The target is the integron gene cassette protein.

Target sequence: MKKTFALTHEKKAPARLVDAIKNELKKYLKRERAKALPNDVDFWDFACRFGADEASAKPLHLAEMNAALDQAEATGWTSCYIEIIAKPGHRSTKG

Starting binder sequence: GRNVEDIKLIKIEELEYEEYEEEIPGIPRVKKRYFVEVKDGYVEIYFYKNGSANVSLDLKDGFDFEKSFKDAKKLDAEEMFKLFLEELKKELQ

Predicted structure:
């Protein structure tokens, strides 16, 4: 996923838009995690970037995304760019 | 209905995570992440450097539940899992 989301709306509060974005991301992640795993891959992990636009987006962990959305809303951003790309995941205890 | 006692801990494993160079203001960075294998699903535990945590459950049947914890700095992964199950039990009542 590489997508820009509006954080302002004529009739919806920014917090409602953030909740809708979080739900859209959850649905996207469920679909990606359900895809067949290649050999020697333990799970689907994700490389993520987040920012006000694509050019200024910075990398972050997927688990940091909800806090990033909340911070963008609290700061008063009018839009945000979200990038979530599936990558091979490995457990640290695998020998 | 769903019964919390059916969500049995099988094992807890610490997962590798990628530490990023750039700070993002106001966003707590991940300190540790754990994978918890349970019957018919998974729980993921994230501890943040600010002492908070986020825990999420995904079951094979599509059920999910997520909870954030403001103060988790003195908890290990097993203790966090147990508290998460208590919150899920409240939600299912």
């Amino acid at each position: 996923m590489k997508k820009t989301f509006a954080l302002t709306h004529e009739k919806k509060a920014p917090a409602r838009l953030v909740d809708a974005i979080k739900n859209e991301l959850k649905k996207y992640l469920k679909r990606e995690r359900a895809k067949a795993l290649p050999n020697d891959v333990d799970f689907w992990d994700f490389a993520c970037r987040f920012g006000a636009d694509e050019a200024s987006a910075k990398p972050l962990h997927l688990a940091e995304m909800n806090a990033a959305l909340d911070q963008a809303e609290a700061t008063g951003w009018t839009s945000c760019y979200i990038e979530i790309i599936a990558k091979p995941g490995h457990r640290s205890t695998k020998g | 209905g769903r019964n919390v006692e059916d969500i049995k801990l099988i094992k807890i494993e610490e997962l590798e995570y990628e530490e990023y160079e750039e700070e993002i203001p106001g966003i707590p960075r991940v300190k540790k992440r754990y994978f918890v294998e349970v019957k018919d699903g998974y729980v993921e535990i994230y501890f943040y450097k600010n002492g908070s945590a986020n825990v999420s459950l995904d079951l094979k049947d599509g059920f999910d539940f997520e909870k954030s914890f403001k103060d988790a700095k003195k908890l290990d992964a097993e203790e966090m899992f147990k508290l998460f199950l208590e919150e899920l039990k409240k939600e299912l009542q």

All structures and effects on binding described here are computed rather than measured.

## Step 1: position 48

Binder tyrosine 48, which rests on target Ala63 and hydrogen-bonds to its backbone, is mutated to phenylalanine. Per the model, binding moves upward, and this variant becomes the template, the design on which further mutations are made. Phe48 keeps the Ala63 packing, suggesting that the hydroxyl is dispensable, while binder Glu37 gains a salt bridge to target Arg91.

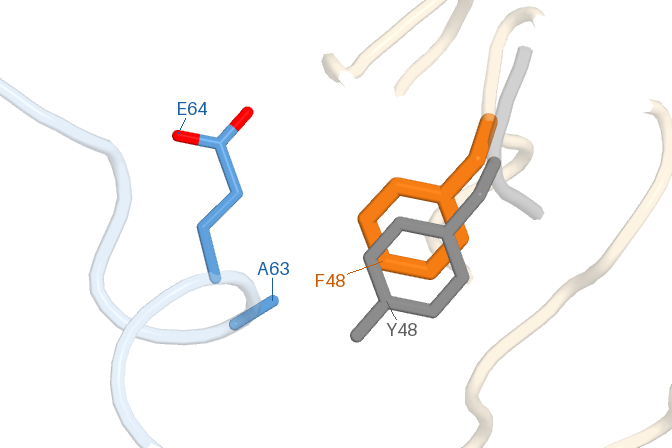
Tyrosine 48 to phenylalanine, with the old side chain gray, the new one orange, and target Ala63 and Glu64 blue. Throughout, dashed lines are the polar contacts of just the one model drawn; the discussion ignores those that don't recur across predictions.

## Step 2: positions 15 and 62

Leucine 15 to phenylalanine accompanies glycine 62 to leucine. Leu15 touches target Phe43, and Gly62 makes a backbone hydrogen bond to target Lys30. The predicted interaction is weakened, so the template stands. Phe15 reaches target Phe43 and Arg91, but Leu62 loses the hydrogen bond and binder Glu37 its salt bridge. Either mutation could be responsible.

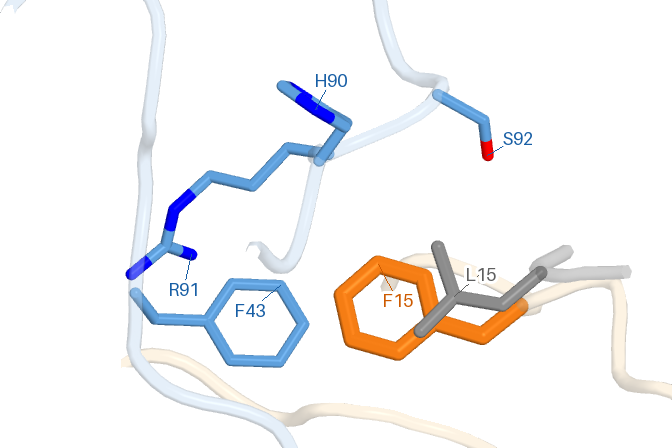
Leucine 15 to phenylalanine, beside target Phe43 and Arg91.

## Step 3: positions 13 and 22

Glutamate 13 to valine and glutamate 22 to isoleucine replace the salt-bridge partners of target Arg91 and Lys58, respectively. Predicted binding persists about unchanged, and neither is kept. Val13 lies against target Arg91 and Ile22 against target Leu60, so nonpolar contact may offset the lost charge pairs.

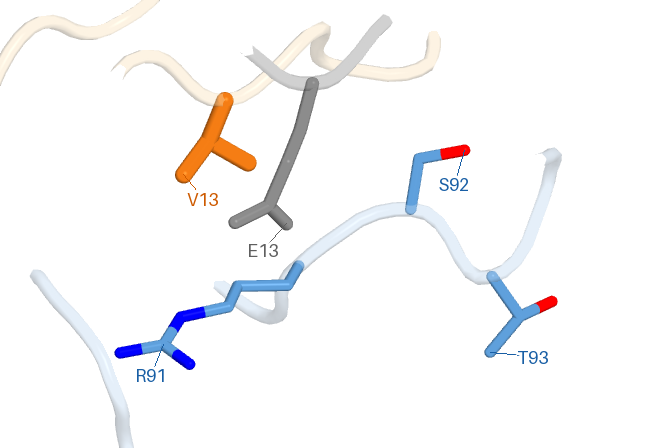
Glutamate 13 to valine, beside target Arg91 and Ser92.

## Step 4: positions 23 and 24

Glutamate 23, without a stable contact, is mutated to valine, and isoleucine 24, touching target Leu60, to methionine. The swap is expected to leave a far stronger binder, which becomes the template. Val23 covers target Phe50, Lys58 and Leu60, while Met24 settles against target Ala68, Gln71, Ala72 and Trp77. Together they appear to bury a broader hydrophobic surface.

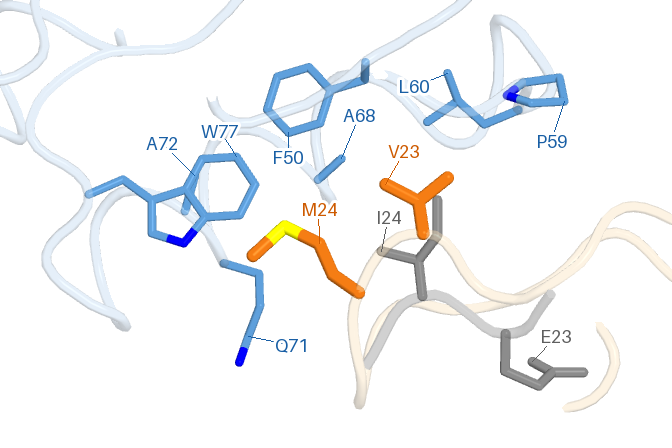
Glutamate 23 to valine and isoleucine 24 to methionine, with target Phe50, Leu60, Ala68 and Trp77.

## Step 5: positions 20 and 42

Tyrosine 20 to threonine and tyrosine 42 to glutamate remove two rings, the first lying on target Pro59, Leu60 and His61, the second on target Phe43. The design ends up a weaker predicted binder and is dropped. Thr20 misses target His61 and Glu42 holds no contact, so reduced packing is a plausible cause.

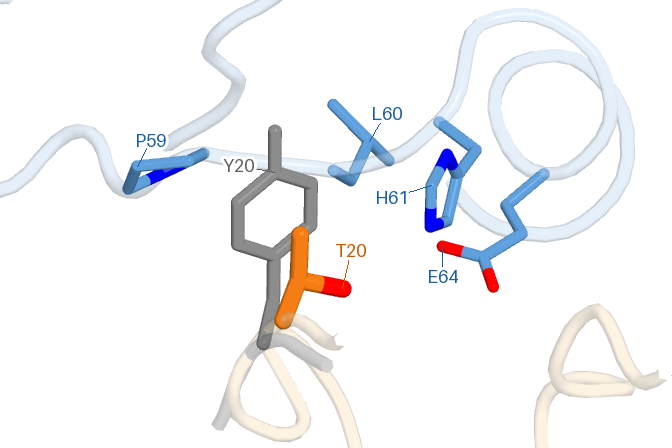
Tyrosine 20 to threonine, beside target Pro59, Leu60 and His61.

## Step 6: positions 24 and 58

Methionine 24, in the patch around target Trp77, is mutated to isoleucine, and aspartate 58, grazing target Arg33, to histidine. Modelled binding rises, and both enter the template. Ile24 keeps the same four partners, which suggests that Val23 drives the loop's earlier shift. His58 now packs against target Arg33 and may contribute, although neither mutation is tested alone.

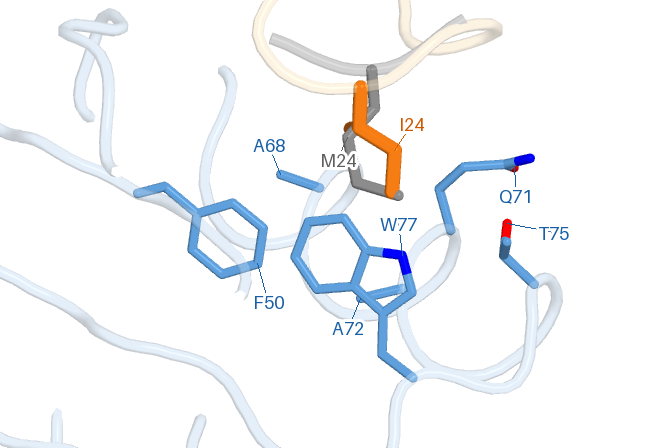
Methionine 24 to isoleucine, among target Ala68, Gln71, Ala72 and Trp77.

## Step 7: positions 15 and 20

Leucine 15, against target Phe43 and Arg91, is mutated to aspartate, and tyrosine 20, along target Pro59 to His61, to lysine. The computed interaction is weakened, and the template stays. Lys20 retains its neighbours, but Asp15 disengages, perhaps because a short carboxylate suits the target's Phe43 ring poorly.

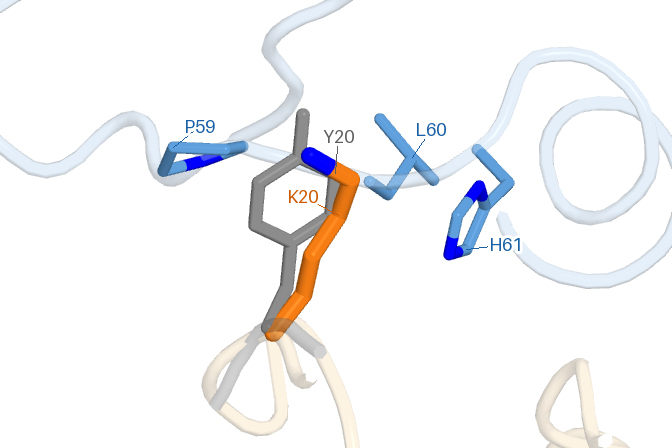
Tyrosine 20 to lysine, beside target Pro59, Leu60 and His61.

## Step 8: positions 22 and 30

Glutamate 22, brushing target Lys58, is mutated to phenylalanine, and valine 30, against target His61 and Glu64, to serine. Binding is predicted to deteriorate, so neither is retained. Phe22 leans on target Lys58, while Ser30 trades its packing for another hydrogen bond to target Glu64, possibly a poor exchange.

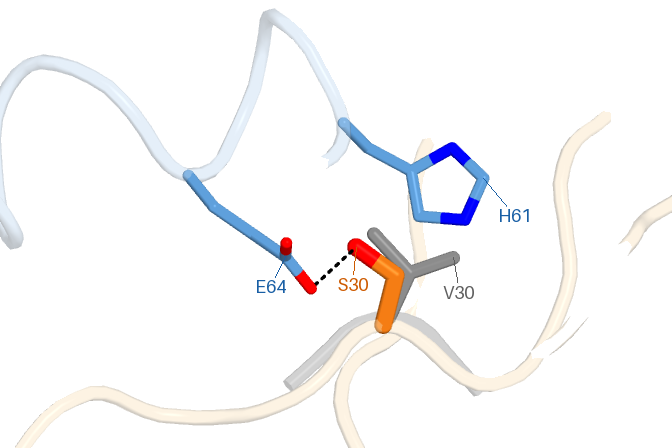
Valine 30 to serine, beside target His61 and Glu64.

## Step 9: positions 23 and 33

Valine 23, on target Lys58 and Leu60, is mutated to glutamate, and binder arginine 33, paired with target Asp45, to tyrosine. The swap is expected to leave a far weaker binder and is discarded. The salt bridge disappears, Glu23 only skims target Lys58, and Ile24 leaves target Ala68, Gln71 and Ala72. A charge at position 23 seems to unseat the loop.

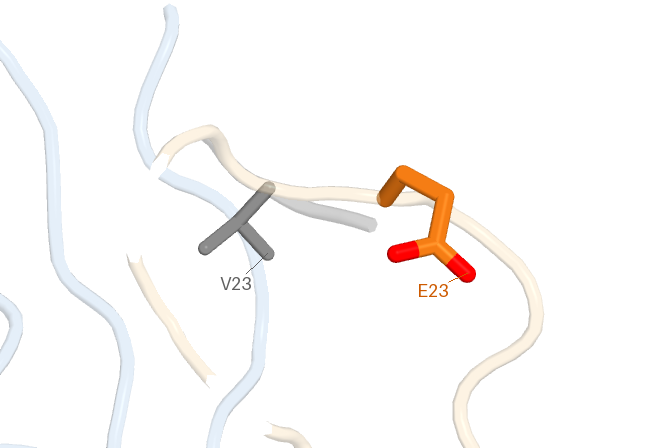
Valine 23 to glutamate, with the old binder superimposed on the new pose.

## Step 10: position 15

Leucine 15, touching target Phe43 and Arg91, is mutated to isoleucine. In the model, the variant ends up binding much like the template, which stays. Ile15 keeps only the Phe43 contact, apparently enough here.

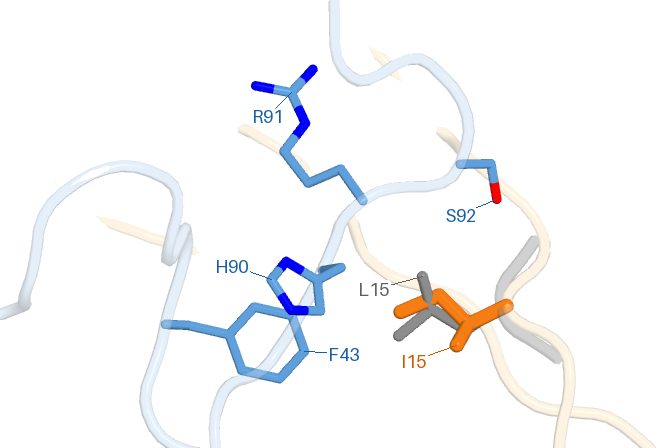
Leucine 15 to isoleucine, beside target Phe43 and Arg91.

## Step 11: position 25

Proline 25, whose backbone hydrogen-bonds to target Gln71, is mutated to glutamate. Computed binding moves neither up nor down, and the proline remains. Glu25 merely grazes Gln71, implying that the bond contributes little.

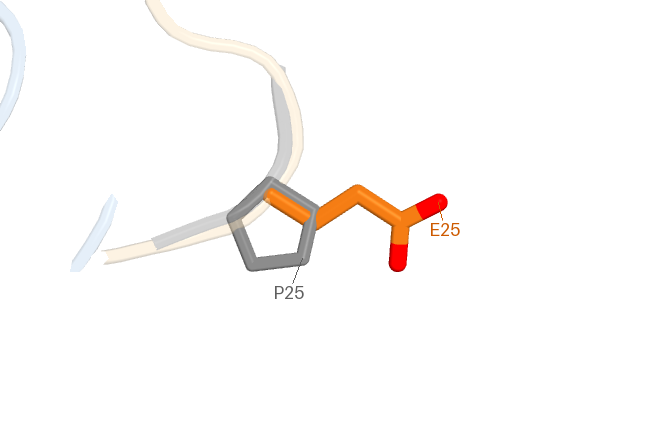
Proline 25 to glutamate, with no target residue near enough to draw.

## Step 12: positions 25 and 48

Proline 25 to arginine and phenylalanine 48 to tyrosine alter the partners of target Gln71 and Ala63. The predicted interaction is preserved, and neither is adopted. Arg25 loses the bond to Gln71 while Tyr48 regains that to Ala63. The contacts do not explain why phenylalanine's earlier advantage is absent.

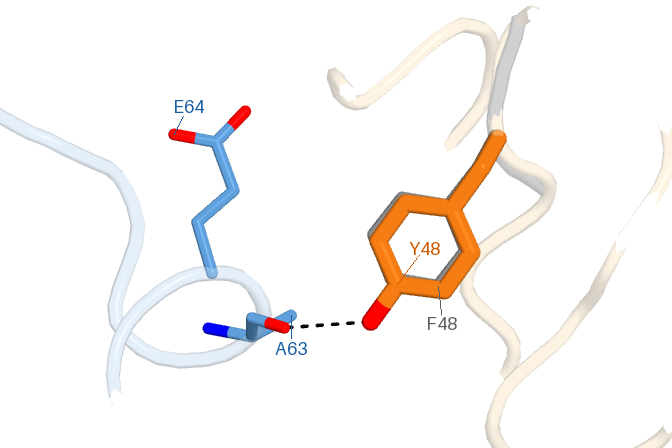
Phenylalanine 48 to tyrosine, beside target Ala63 and Glu64.

## Step 13: position 30

Valine 30, seated on target His61 and Glu64, is mutated to arginine. Predicted binding deteriorates sharply, so valine stays. Arg30 gains a hydrogen bond to His61 and keeps the backbone bond to Glu64, but neither it nor binder Arg29 packs against Glu64 any longer. The site seems to need a compact nonpolar side chain.

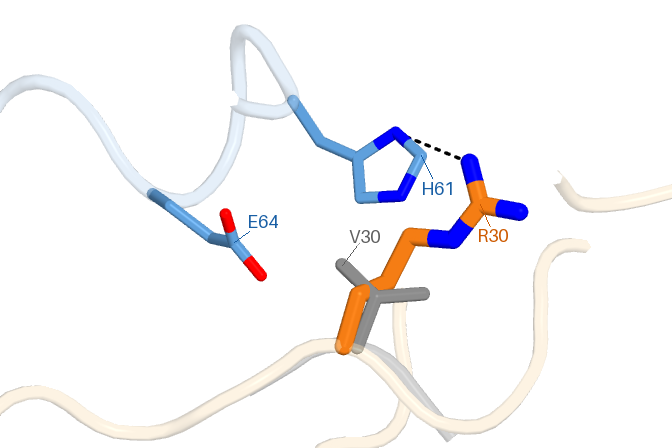
Valine 30 to arginine, beside target His61 and Glu64.

## Step 14: positions 13 and 35

Glutamate 13, bonded to target Arg91 and Ser92, is mutated to methionine, and phenylalanine 35, against target Phe43 and Arg91, to glutamate. The swap leaves a weaker predicted binder and is not kept. Met13 offers only packing, Glu35 gains a salt bridge to Arg91, and binder Leu15 parts from that arginine. The new charge pair may not compensate for the missing ring.

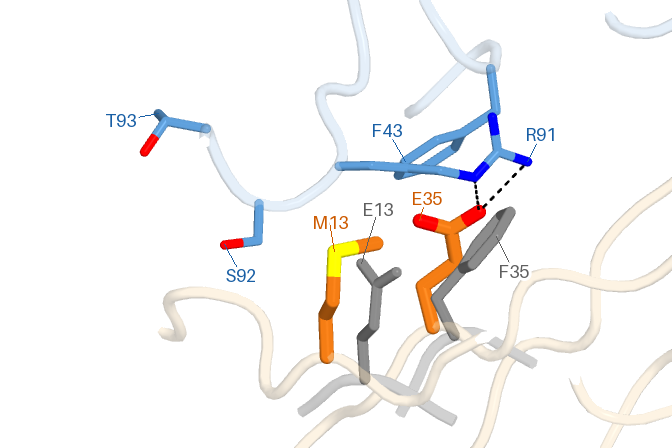
Glutamate 13 to methionine and phenylalanine 35 to glutamate, with target Phe43, Arg91 and Ser92.

## Step 15: positions 11 and 13

Lysine 11, near the like charge of target Arg91, is mutated to glutamate, and glutamate 13, salt-bridged to that arginine, to tyrosine. The variant is predicted to bind like the template and is set aside. Glu11 makes no lasting contact and Tyr13 rests on Arg91, so relieved repulsion may balance the lost bridge.

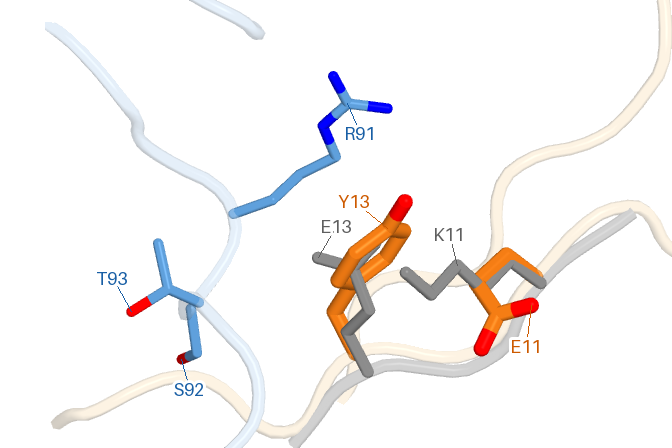
Lysine 11 to glutamate and glutamate 13 to tyrosine, with target Arg91 and Ser92.

## Step 16: positions 15 and 20

Leucine 15, on target Phe43 and Arg91, is mutated to isoleucine, and tyrosine 20, on target Pro59 to His61, to lysine. Modelled binding moves downward, and the template holds. Ile15 retains only Arg91, while Lys20 keeps all three neighbours. Since Ile15 alone is tolerated, lysine is the likelier cause, perhaps because a flexible, charged chain replaces a flat ring.

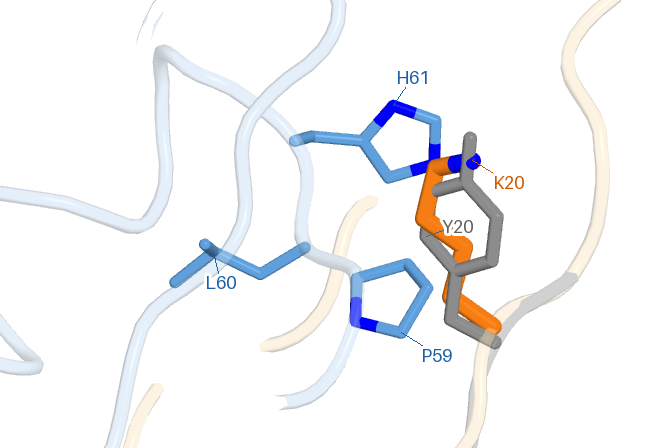
Tyrosine 20 to lysine, beside target Pro59, Leu60 and His61.

## Step 17: positions 15 and 33

Leucine 15 to isoleucine now accompanies binder arginine 33 to lysine. The leucine touches target Phe43 and Arg91, and the arginine pairs with target Asp45. The computed interaction is weakened, and both are dropped. Lys33 keeps the salt bridge, but Ile15 only brushes target His90 and Arg91. Arginine may therefore supply geometry as well as charge.

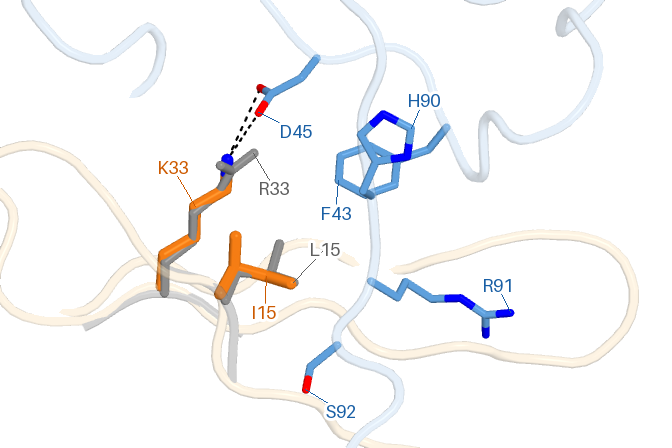
Leucine 15 to isoleucine and arginine 33 to lysine, with target Phe43, Asp45 and Arg91.

## Step 18: positions 29 and 48

Arginine 29, salt-bridged to target Glu64, and phenylalanine 48, on target Ala63, are each mutated to tyrosine. Binding is expected to persist about unchanged, and the template remains. Tyr29 still packs against Glu64 and Tyr48 hydrogen-bonds to Ala63, so this salt bridge appears replaceable.

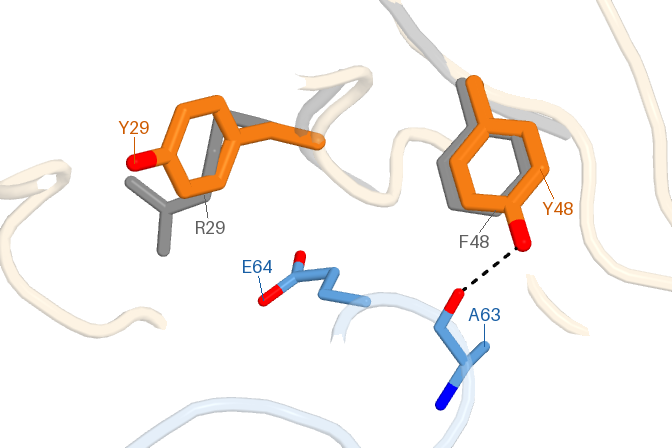
Arginine 29 to tyrosine and phenylalanine 48 to tyrosine, with target Ala63 and Glu64.

## Step 19: position 27

Isoleucine 27, against Ala67, Ala68 and Gln71 of a target helix, is mutated to valine. The swap leaves an equally good predicted binder and is not carried forward. Val27 keeps those partners and adds target Glu64, so the smaller side chain seems sufficient.

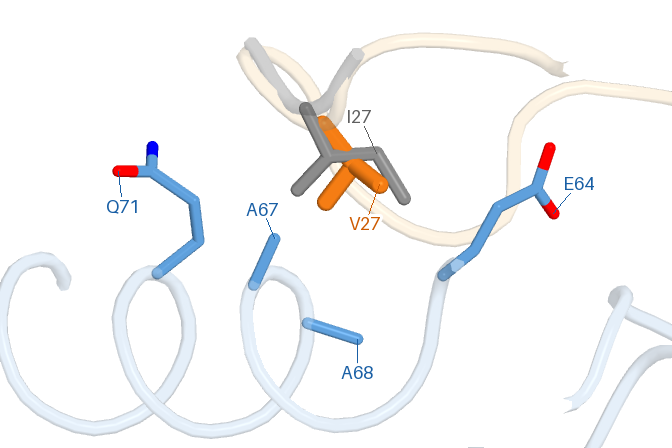
Isoleucine 27 to valine, beside target Glu64, Ala67, Ala68 and Gln71.

## What the predictions favor

The best design comes from step 6. It differs from the start by Val23, Phe48 and His58, and is predicted to bind far better.

Final sequence: GRNVEDIKLIKIEELEYEEYEEVIPGIPRVKKRYFVEVKDGYVEIYFFKNGSANVSLHLKDGFDFEKSFKDAKKLDAEEMFKLFLEELKKELQ

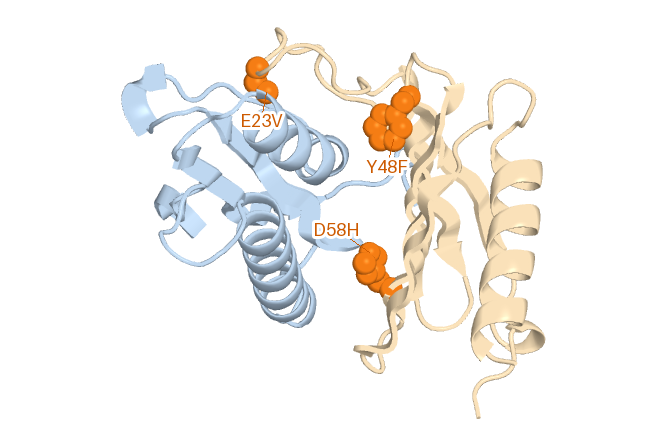
The final complex, with the target pale blue, the binder pale orange, and side chains that differ from the start as orange spheres.

The predictions chiefly favor a hydrophobic binder loop, with Val23 on target Leu60, isoleucine or methionine at position 24 near target Trp77, compact Val30 on target His61 and Glu64, and aromatic Tyr20 along target Pro59 to His61. Around target Phe43 and Arg91, they favor an aliphatic residue at binder position 15 and probably Phe35, with binder Arg33 paired to target Asp45. The preferences for binder Phe48, His58 and Gly62 are less certain.

Binder positions 11, 13, 22, 25, 27 and 29 tolerate at least some change, even when salt bridges are lost. The substitutions to avoid are charged or small polar residues at positions 15, 20, 23 and 30, since every variant that introduces one is predicted to bind more weakly, even when it gains a hydrogen bond.